The target is the DinB-like domain-containing protein from Polymorphospora: MTTKCDKCGYGYHEVKSPELANRIRAFGPLFRGVLVGVDPRIVHRRPAPDEYSAIENVLHVADVMRQQHNRIWLMLVHDEPEVVPVPGDDSLVNAAYQNFDLETALDGLTEASTALADAIEDLRDEEWSYTAVLHFPYRSVRNIDWVVRDAIHEGVHHLIDTRRSLTP
The binder is a nanobody, numbered straight along its chain, and it starts as: QVQLVESGGGLVQPGGRLRLSCAASGFGGYIKYMQWYRQSPGTERELVAAIHNGDGEIDYGDSVKGRFTISRDNAKTTVYLEMNSLKPEDTATYYCSAVQYLKRYWGRGTQVTVSS

Predicted complex (target, then binder):
Amino acid sequence: MTTKCDKCGYGYHEVKSPELANRIRAFGPLFRGVLVGVDPRIVHRRPAPDEYSAIENVLHVADVMRQQHNRIWLMLVHDEPEVVPVPGDDSLVNAAYQNFDLETALDGLTEASTALADAIEDLRDEEWSYTAVLHFPYRSVRNIDWVVRDAIHEGVHHLIDTRRSLTP
Amino acid sequence: QVQLVESGGGLVQPGGRLRLSCAASGFGGYIKYMQWYRQSPGTERELVAAIHNGDGEIDYGDSVKGRFTISRDNAKTTVYLEMNSLKPEDTATYYCSAVQYLKRYWGRGTQVTVSS
């Protein structure tokens, strides 16, 4: 007895949403589309000292996708793991001050988003409820569903910030 | 320059009410969380309430659940703390906090004193 649909290729386990994985996978093309043809000086310009430039937003979202992917992996292999806070000022602030090539940054985002999306597509229904204790910005218990949706929310809002950074 | 400015603190009798406000300015991008913390002398700062600006998700500290309410304006640059049924143990300096990117910012605080 086969449990796989011949027309769509999905297994019959209840995946929360193929839409969630597709939304994450779309961030690479979305950021690339916003930044095509933009003057490199504008791409690297911070609109204000405490605001990310377009390329810093791309680098940040890529890091979020990698961090959320790593969190999911920990949650699948451990029972409610304690997730140690990432040193935010050192890792992301230093990445923000590096002069990354835009194409390299966009490739990194596509790679990180695709890897996370692929991992999400492999989740069984019960795995979405697996939990971890997160410590930033405060101690909270979150499940994989929240971790995935948080990654999407980060991508959406930083895409908005990216568009804003391109206008004088 | 980034600023968080609290207001609305004061002296109130037990059972009373206060409403705190926190205005954020100088933030040029998405503010992921806005939060209230409090600290009494000799103690660590503790979370009172937090709101996630993306989806409006709200968390409260155990000691204030059911008595305090966090809310925000439509622009998501001002956060409020409605404090009801105030007790002497709610006496503290109340601090606004914002999280942008992976960096946390603090206001200077506003004093709340609950005393007969």

The site is mostly helical, with loops alongside. It offers acidic residues (D63, D90, D150, E154, D161), a cluster of histidines (H60, H153, H157, H158) and an aromatic patch around F136, P137, Y138 and W146. Every structure and every binding outcome here is computed; nothing has been measured. The model finds no dependable placement for the starting design, so at first we can't say what its residues touch. Each trial is compared with the template, our word for the best design so far.

The first trial is Y33W, in CDR1, swapping one aromatic for a larger one. What Y33 touches is unknown. Once Y33W is made, the predicted interaction with the target is preserved, about as in the template. W33 now lies against the target's P137, Y138 and W146, a patch that probably accepts either aromatic. The template stays as it was.

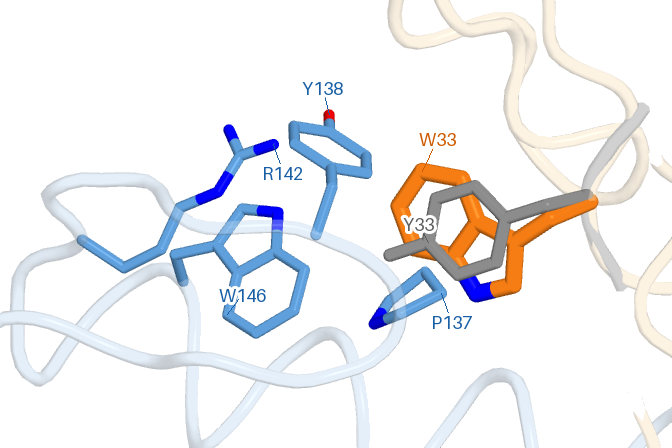
The Y33W edit, old side chain gray and new one orange, with the target's P137, Y138, R142 and W146 in blue. Only one of the repeated predictions is pictured each time, with dashes for its possible hydrogen bonds; the text counts only contacts that most of the models share.

The next trial is Y30S, also in CDR1, where a large aromatic gives way to a small polar residue. Y30's contacts are still unknown. The predicted affinity conferred by Y30S trails that of the template. The variant has no dependable placement either, so the loss of the ring is only a possible reason. Y30 stays.

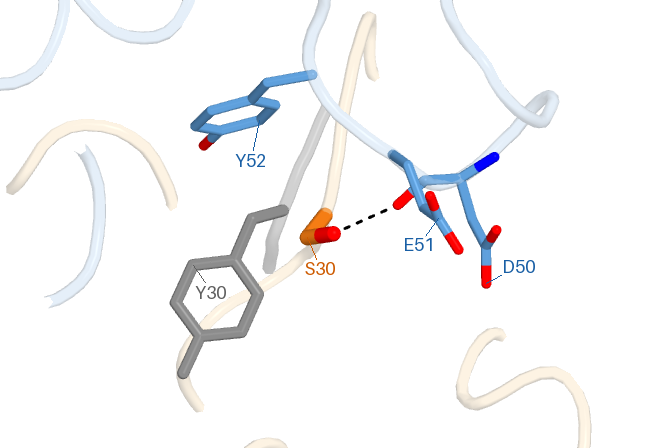
The Y30S edit, with the old binder laid onto the new pose, near the target's D50, E51 and Y52.

Now three edits together: K32Y in CDR1, with Y101L and L102V in CDR3. Again, no reliable contacts exist for the old residues. For this triple variant, the interface with the target is predicted to bind worse. The new residues can't be placed with confidence, so nothing tells us which edit is responsible. The template is unchanged.

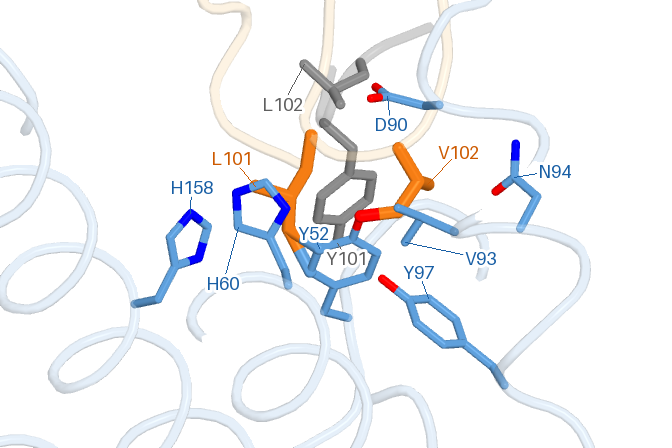
The Y101L and L102V edits, near the target's Y52, H60, D90, V93, N94, Y97 and H158.

Staying in CDR3, the next trial pairs Y101R with K103T. One edit brings in a positive charge and the other removes one, at positions whose contacts remain unknown. Now, when it comes to Y101R with K103T, predicted binding to the target gets worse. There is still no trustworthy pose to explain it, and the pair can't be separated. We keep the template.

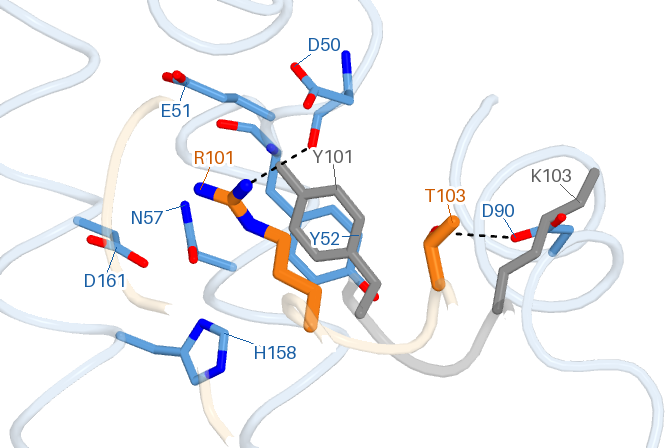
The Y101R and K103T edits, near the target's D50, E51, Y52, N57, D90, H158 and D161.

Next comes R104L, near the end of CDR3, trading a charged side chain for a greasy one. R104 has no settled contact. Within the binder, the R104L change increases its predicted affinity for the target. L104 just reaches the target's P137, and an uncharged side chain may suit that neighbor better than arginine. R104L is carried forward, and the template now has contacts we can read.

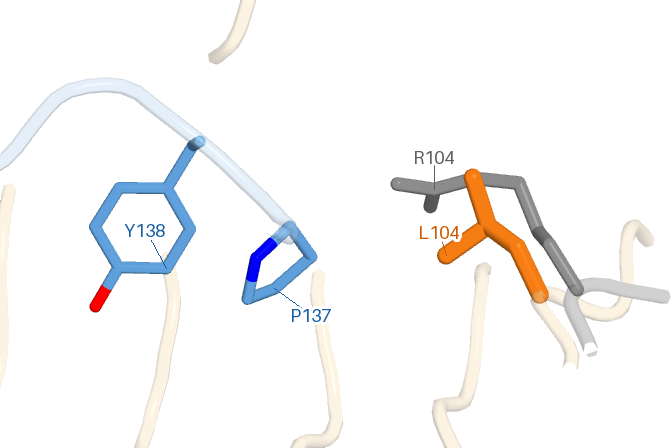
The R104L edit, beside the target's P137 and Y138.

Back in CDR1, we try G28L, G29R and Y30S together. In the template, G28 and G29 sit close to the target's E51, with G29 also near D161. Y30 packs against C5, H153 and H157 and hydrogen-bonds to H153. Once these three edits are made, the predicted interaction with the target is severely undermined. The confident pose is gone. Serine is too small to replace tyrosine's packing, which may contribute, but the three effects are mixed. The template stands.

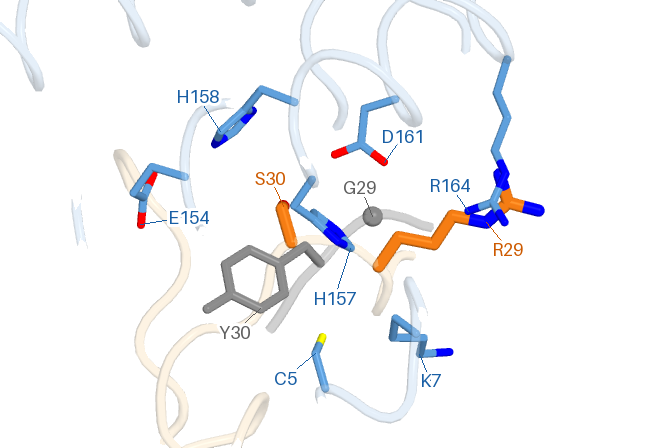
The G29R and Y30S edits, with the variant laid onto the earlier design's pose, near the target's C5, K7, E154, H157, H158, D161 and R164.

On to CDR2, and H52Y. The template's H52 packs against the target's Y12 and W146, so this edit puts a larger aromatic among aromatics. The predicted affinity conferred by H52Y trails that of the template by a wide margin. Y52 has no dependable placement, and the old contacts alone don't say why the swap should cost so much. H52 stays.

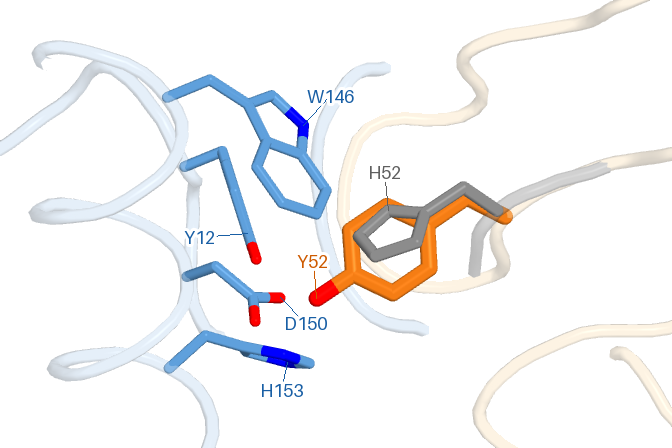
The H52Y edit, with the variant laid onto the earlier design's pose, near the target's Y12, W146, D150 and H153.

A few residues along in CDR2 is D55T. D55 packs against the target's Y12 and hydrogen-bonds to W146. For the D55T variant, the interface with the target is predicted to bind far worse. No confident contact remains for T55. Threonine is shorter and uncharged, so it may not be able to stand in for aspartate here. D55 stays.

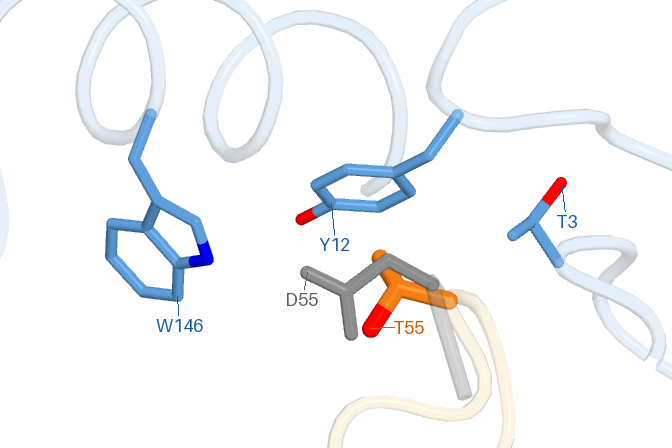
The D55T edit, with the variant laid onto the earlier design's pose, near the target's T3, Y12 and W146.

This trial pairs two CDR3 edits, Q100R and L102W. Q100 lies at the edge of contact with the target's D50, while L102 packs against H60. Now, when it comes to Q100R with L102W, predicted binding to the target gets better. R100 comes near the acidic E51 and D161. W102 packs against H60, D63, V64 and G88 and hydrogen-bonds to H60. Elsewhere, Y30 gains packing on H158 and Y101 on H60. Tryptophan's larger surface likely helps, though the pair is untested apart. Both edits join the template.

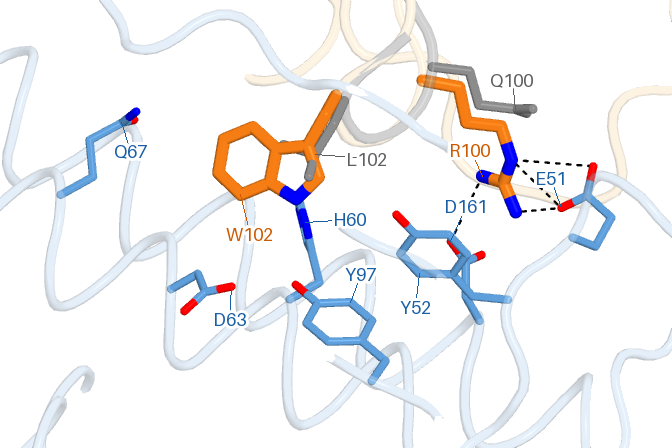
The Q100R and L102W edits, near the target's E51, Y52, H60, D63, Q67, Y97 and D161.

Between those two residues sits Y101, and the edit is Y101K. The tyrosine packs against the target's Y52, H60 and H158 and hydrogen-bonds to N57. Within the binder, the Y101K change sharply decreases its predicted affinity for the target. K101 keeps only the packing on Y52. Other contacts go too: Y30 loses H158 and its backbone hydrogen bond to D161, and H52 loses its hydrogen bond to D150. Lysine has no aromatic ring to offer, a plausible cause. Y101 stays.

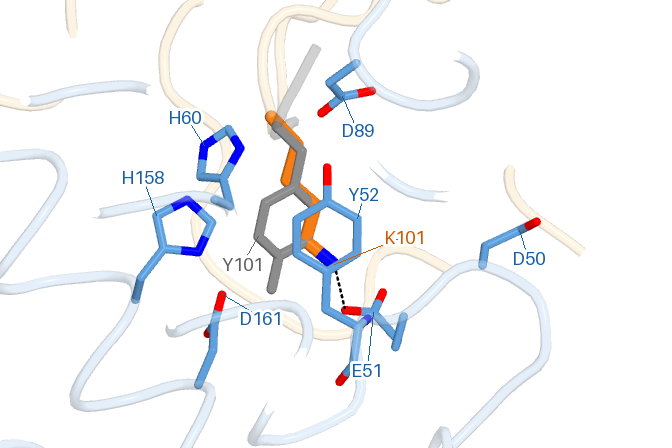
The Y101K edit, near the target's D50, E51, Y52, H60, D89, H158 and D161.

The following trial joins G54Q in CDR2 with R100G in CDR3. G54's backbone hydrogen-bonds to the target's H153, and R100 sits near E51 and D161. Once G54Q and R100G are made, the predicted interaction with the target is badly undermined. Neither new residue has a confident position. Losing a positive charge beside two acids may hurt, but G54Q could be just as much to blame. Neither edit is kept.

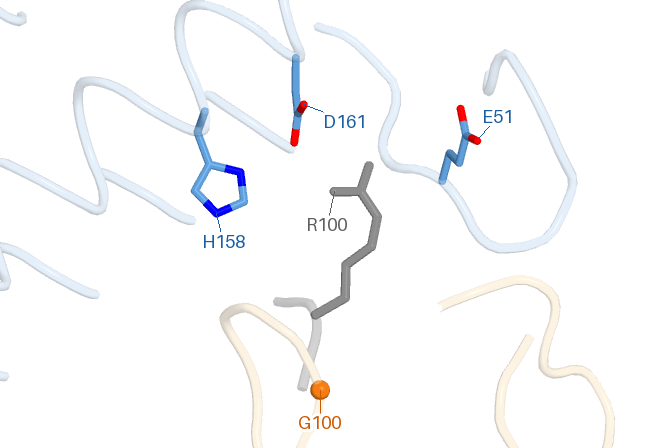
The R100G edit, near the target's E51, H158 and D161.

Three edits again, across CDR1 and CDR2: Y30R, Y33W and H52E. Y30 packs against the target's H157 and H158, with a backbone hydrogen bond to D161. Y33 packs on P137 and Y138. H52 packs on W146 and hydrogen-bonds to D150. The predicted affinity conferred by this trio trails that of the template by a long way. The pose is lost. A glutamate so close to the target's D150 would bring like charges together, one possible reason among three edits. The template holds.

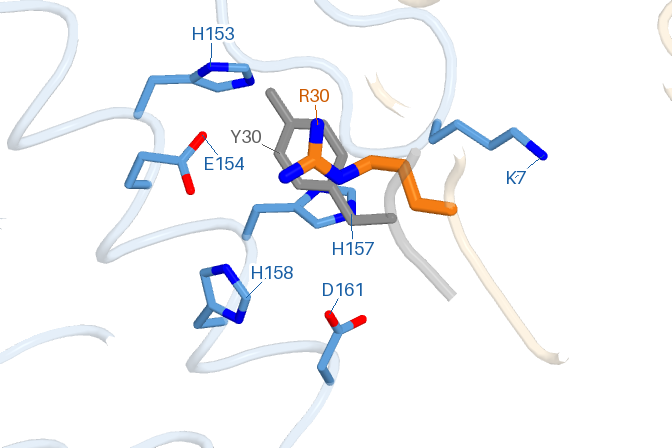
The Y30R edit, near the target's K7, H153, E154, H157, H158 and D161.

In CDR3, R100Y, Y101M and W102Q are made at once. R100 is near the target's E51 and D161. Y101 packs on Y52, H60 and H158 and hydrogen-bonds to N57, while W102 holds H60, D63, V64 and G88. For this variant, the interface with the target is predicted to bind far worse. Y100 shifts toward D50 and E51, M101 keeps Y52 and H158, and Q102 keeps only H60. Y30 also loses H158. Less aromatic surface probably matters, but no single edit can be singled out. All three residues stay.

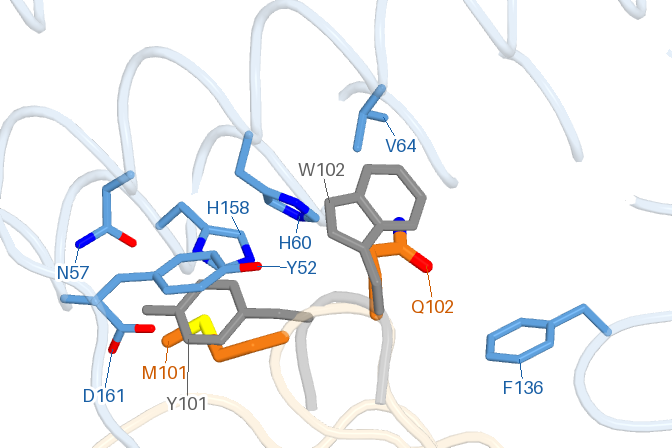
The Y101M and W102Q edits, near the target's Y52, N57, H60, V64, F136, H158 and D161.

Another trio: Y33W, H52Y and L104Q. Y33 packs on the target's P137 and Y138, H52 on W146 with a hydrogen bond to D150, and L104 on F136 and P137. Now, when it comes to these three together, predicted binding to the target gets far better. W33 and Y52 repeat their predecessors' contacts, and Q104 keeps F136 alone. Y101 trades H60 for E51, while G28's backbone hydrogen bond to E51 and D59's salt bridge with R142 disappear. These contacts don't explain so large a gain. All three edits enter the template.

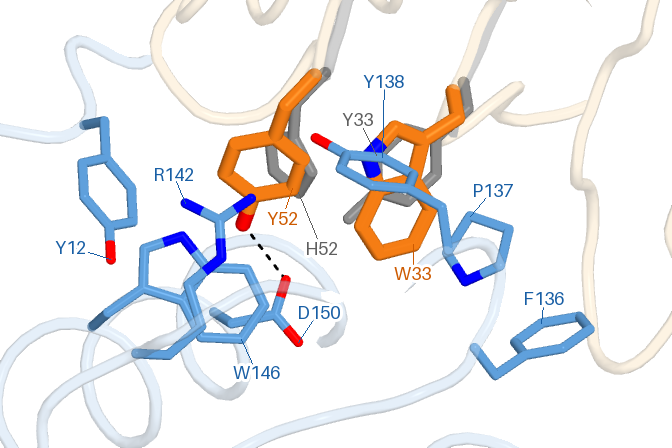
The Y33W and H52Y edits, near the target's Y12, F136, P137, Y138, R142, W146 and D150.

Now Y52H, G54A and D59T, all in CDR2. Y52 packs on the target's W146 and hydrogen-bonds to D150, G54 lies near Y12 and H153, and D59 packs on and hydrogen-bonds to Y138. Within the binder, this triple change greatly decreases its predicted affinity for the target. H52 packs on Y12 and W146 but lacks the bond to D150, a loss that may contribute. A54 packs on Y12 and H153, and T59 keeps both contacts with Y138. G28 regains its backbone bond to E51, while Y101 loses E51. The template is untouched.

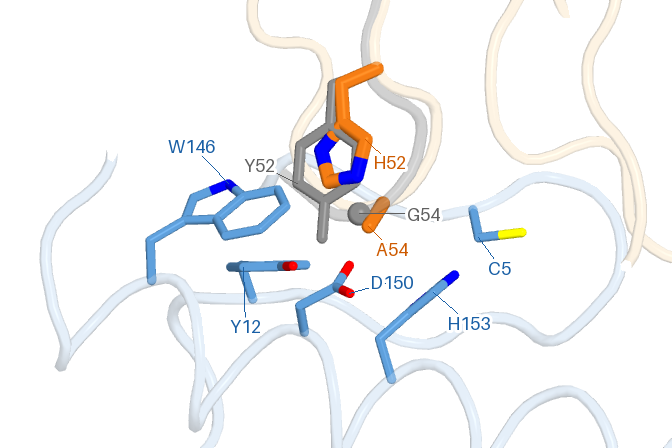
The Y52H and G54A edits, near the target's C5, Y12, W146, D150 and H153.

Still in CDR2, the edit is N53T, one small polar residue for another. N53 lies at the fringe of the target's C5 and H153. Once N53T is made, the predicted interaction with the target is preserved, about as in the template. T53 sits in the same place, and Y30 adds packing on E154. With so little contact here, the similar result is unsurprising. N53 stays.

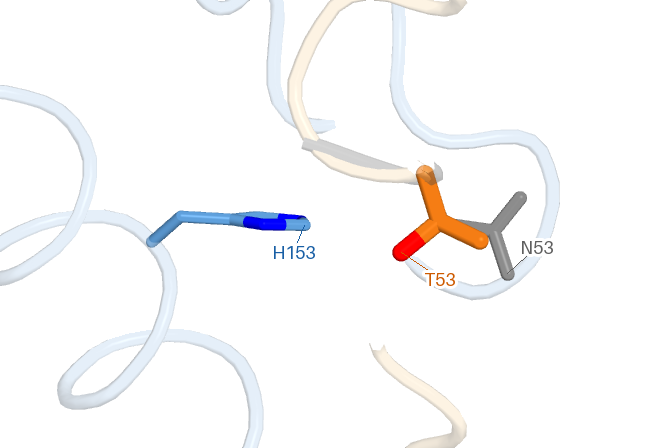
The N53T edit, beside the target's H153.

This trial pairs G56L in CDR2 with V99Q in CDR3. G56 makes no lasting contact, while V99 packs on the target's F136 and P137. The predicted affinity conferred by G56L with V99Q falls far behind that of the template. L56 only grazes T3. Q99 keeps F136 but loses P137, and Q104 loses F136, though R100 now packs on E51. A polar side chain may suit V99's greasy surroundings poorly, but the edits aren't separated. Neither is kept.

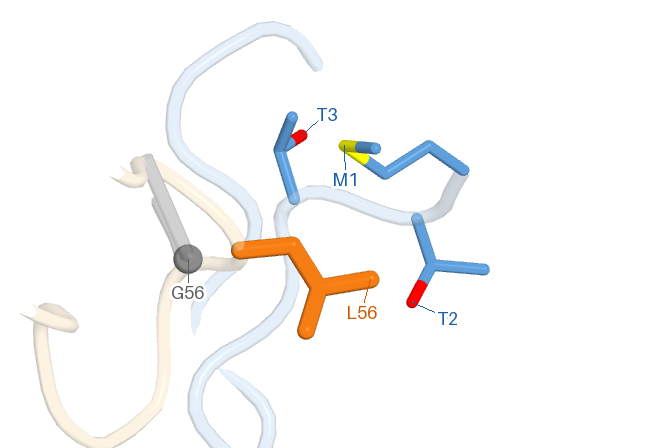
The G56L edit, near the target's M1, T2 and T3.

That is the last trial, so the best design overall is the template carrying Q100R, Y33W, H52Y, L102W and L104Q, predicted to bind far better than the start: QVQLVESGGGLVQPGGRLRLSCAASGFGGYIKWMQWYRQSPGTERELVAAIYNGDGEIDYGDSVKGRFTISRDNAKTTVYLEMNSLKPEDTATYYCSAVRYWKQYWGRGTQVTVSS

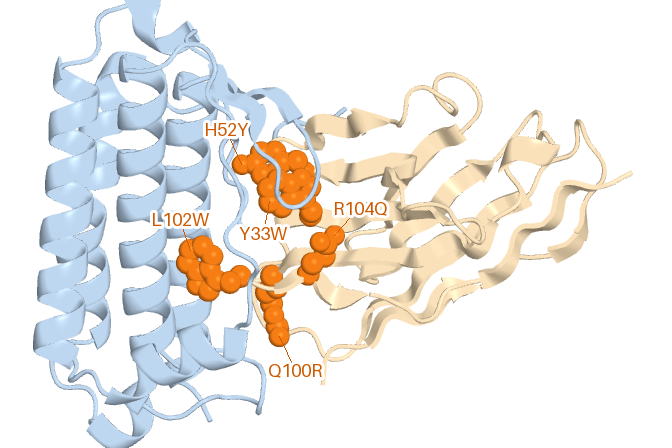
The whole final complex, target pale blue and binder pale orange, with the side chains that differ from the start as orange spheres.

So what does this target want from a binder? The predictions favor aromatic side chains at three places. Y30 lies among the target's histidines, and replacing it with serine alone already hurts. Y101 packs on E51, Y52 and H158; lysine alone costs a great deal there, and every grouped replacement also does worse. W102 reaches H60, D63, V64 and V93, though it is only tested alongside other edits.

At position 33, tyrosine and tryptophan look interchangeable when swapped alone in the starting design. Position 52 depends on its surroundings: tyrosine hurts by itself in an earlier template, yet belongs to the trio with the large gain.

Charge should match the target. R100 forms a modelled salt bridge with D50, and K32 does so with D150 and E154, while D55 should stay, since threonine alone is costly. At 104, the predictions favor an uncharged side chain over arginine. More tentatively, keep V99 greasy and leave G54, G56 and D59 alone, since their changes fail only in company. N53 tolerates threonine. Above all, avoid giving up the aromatic residues at 30 and 101.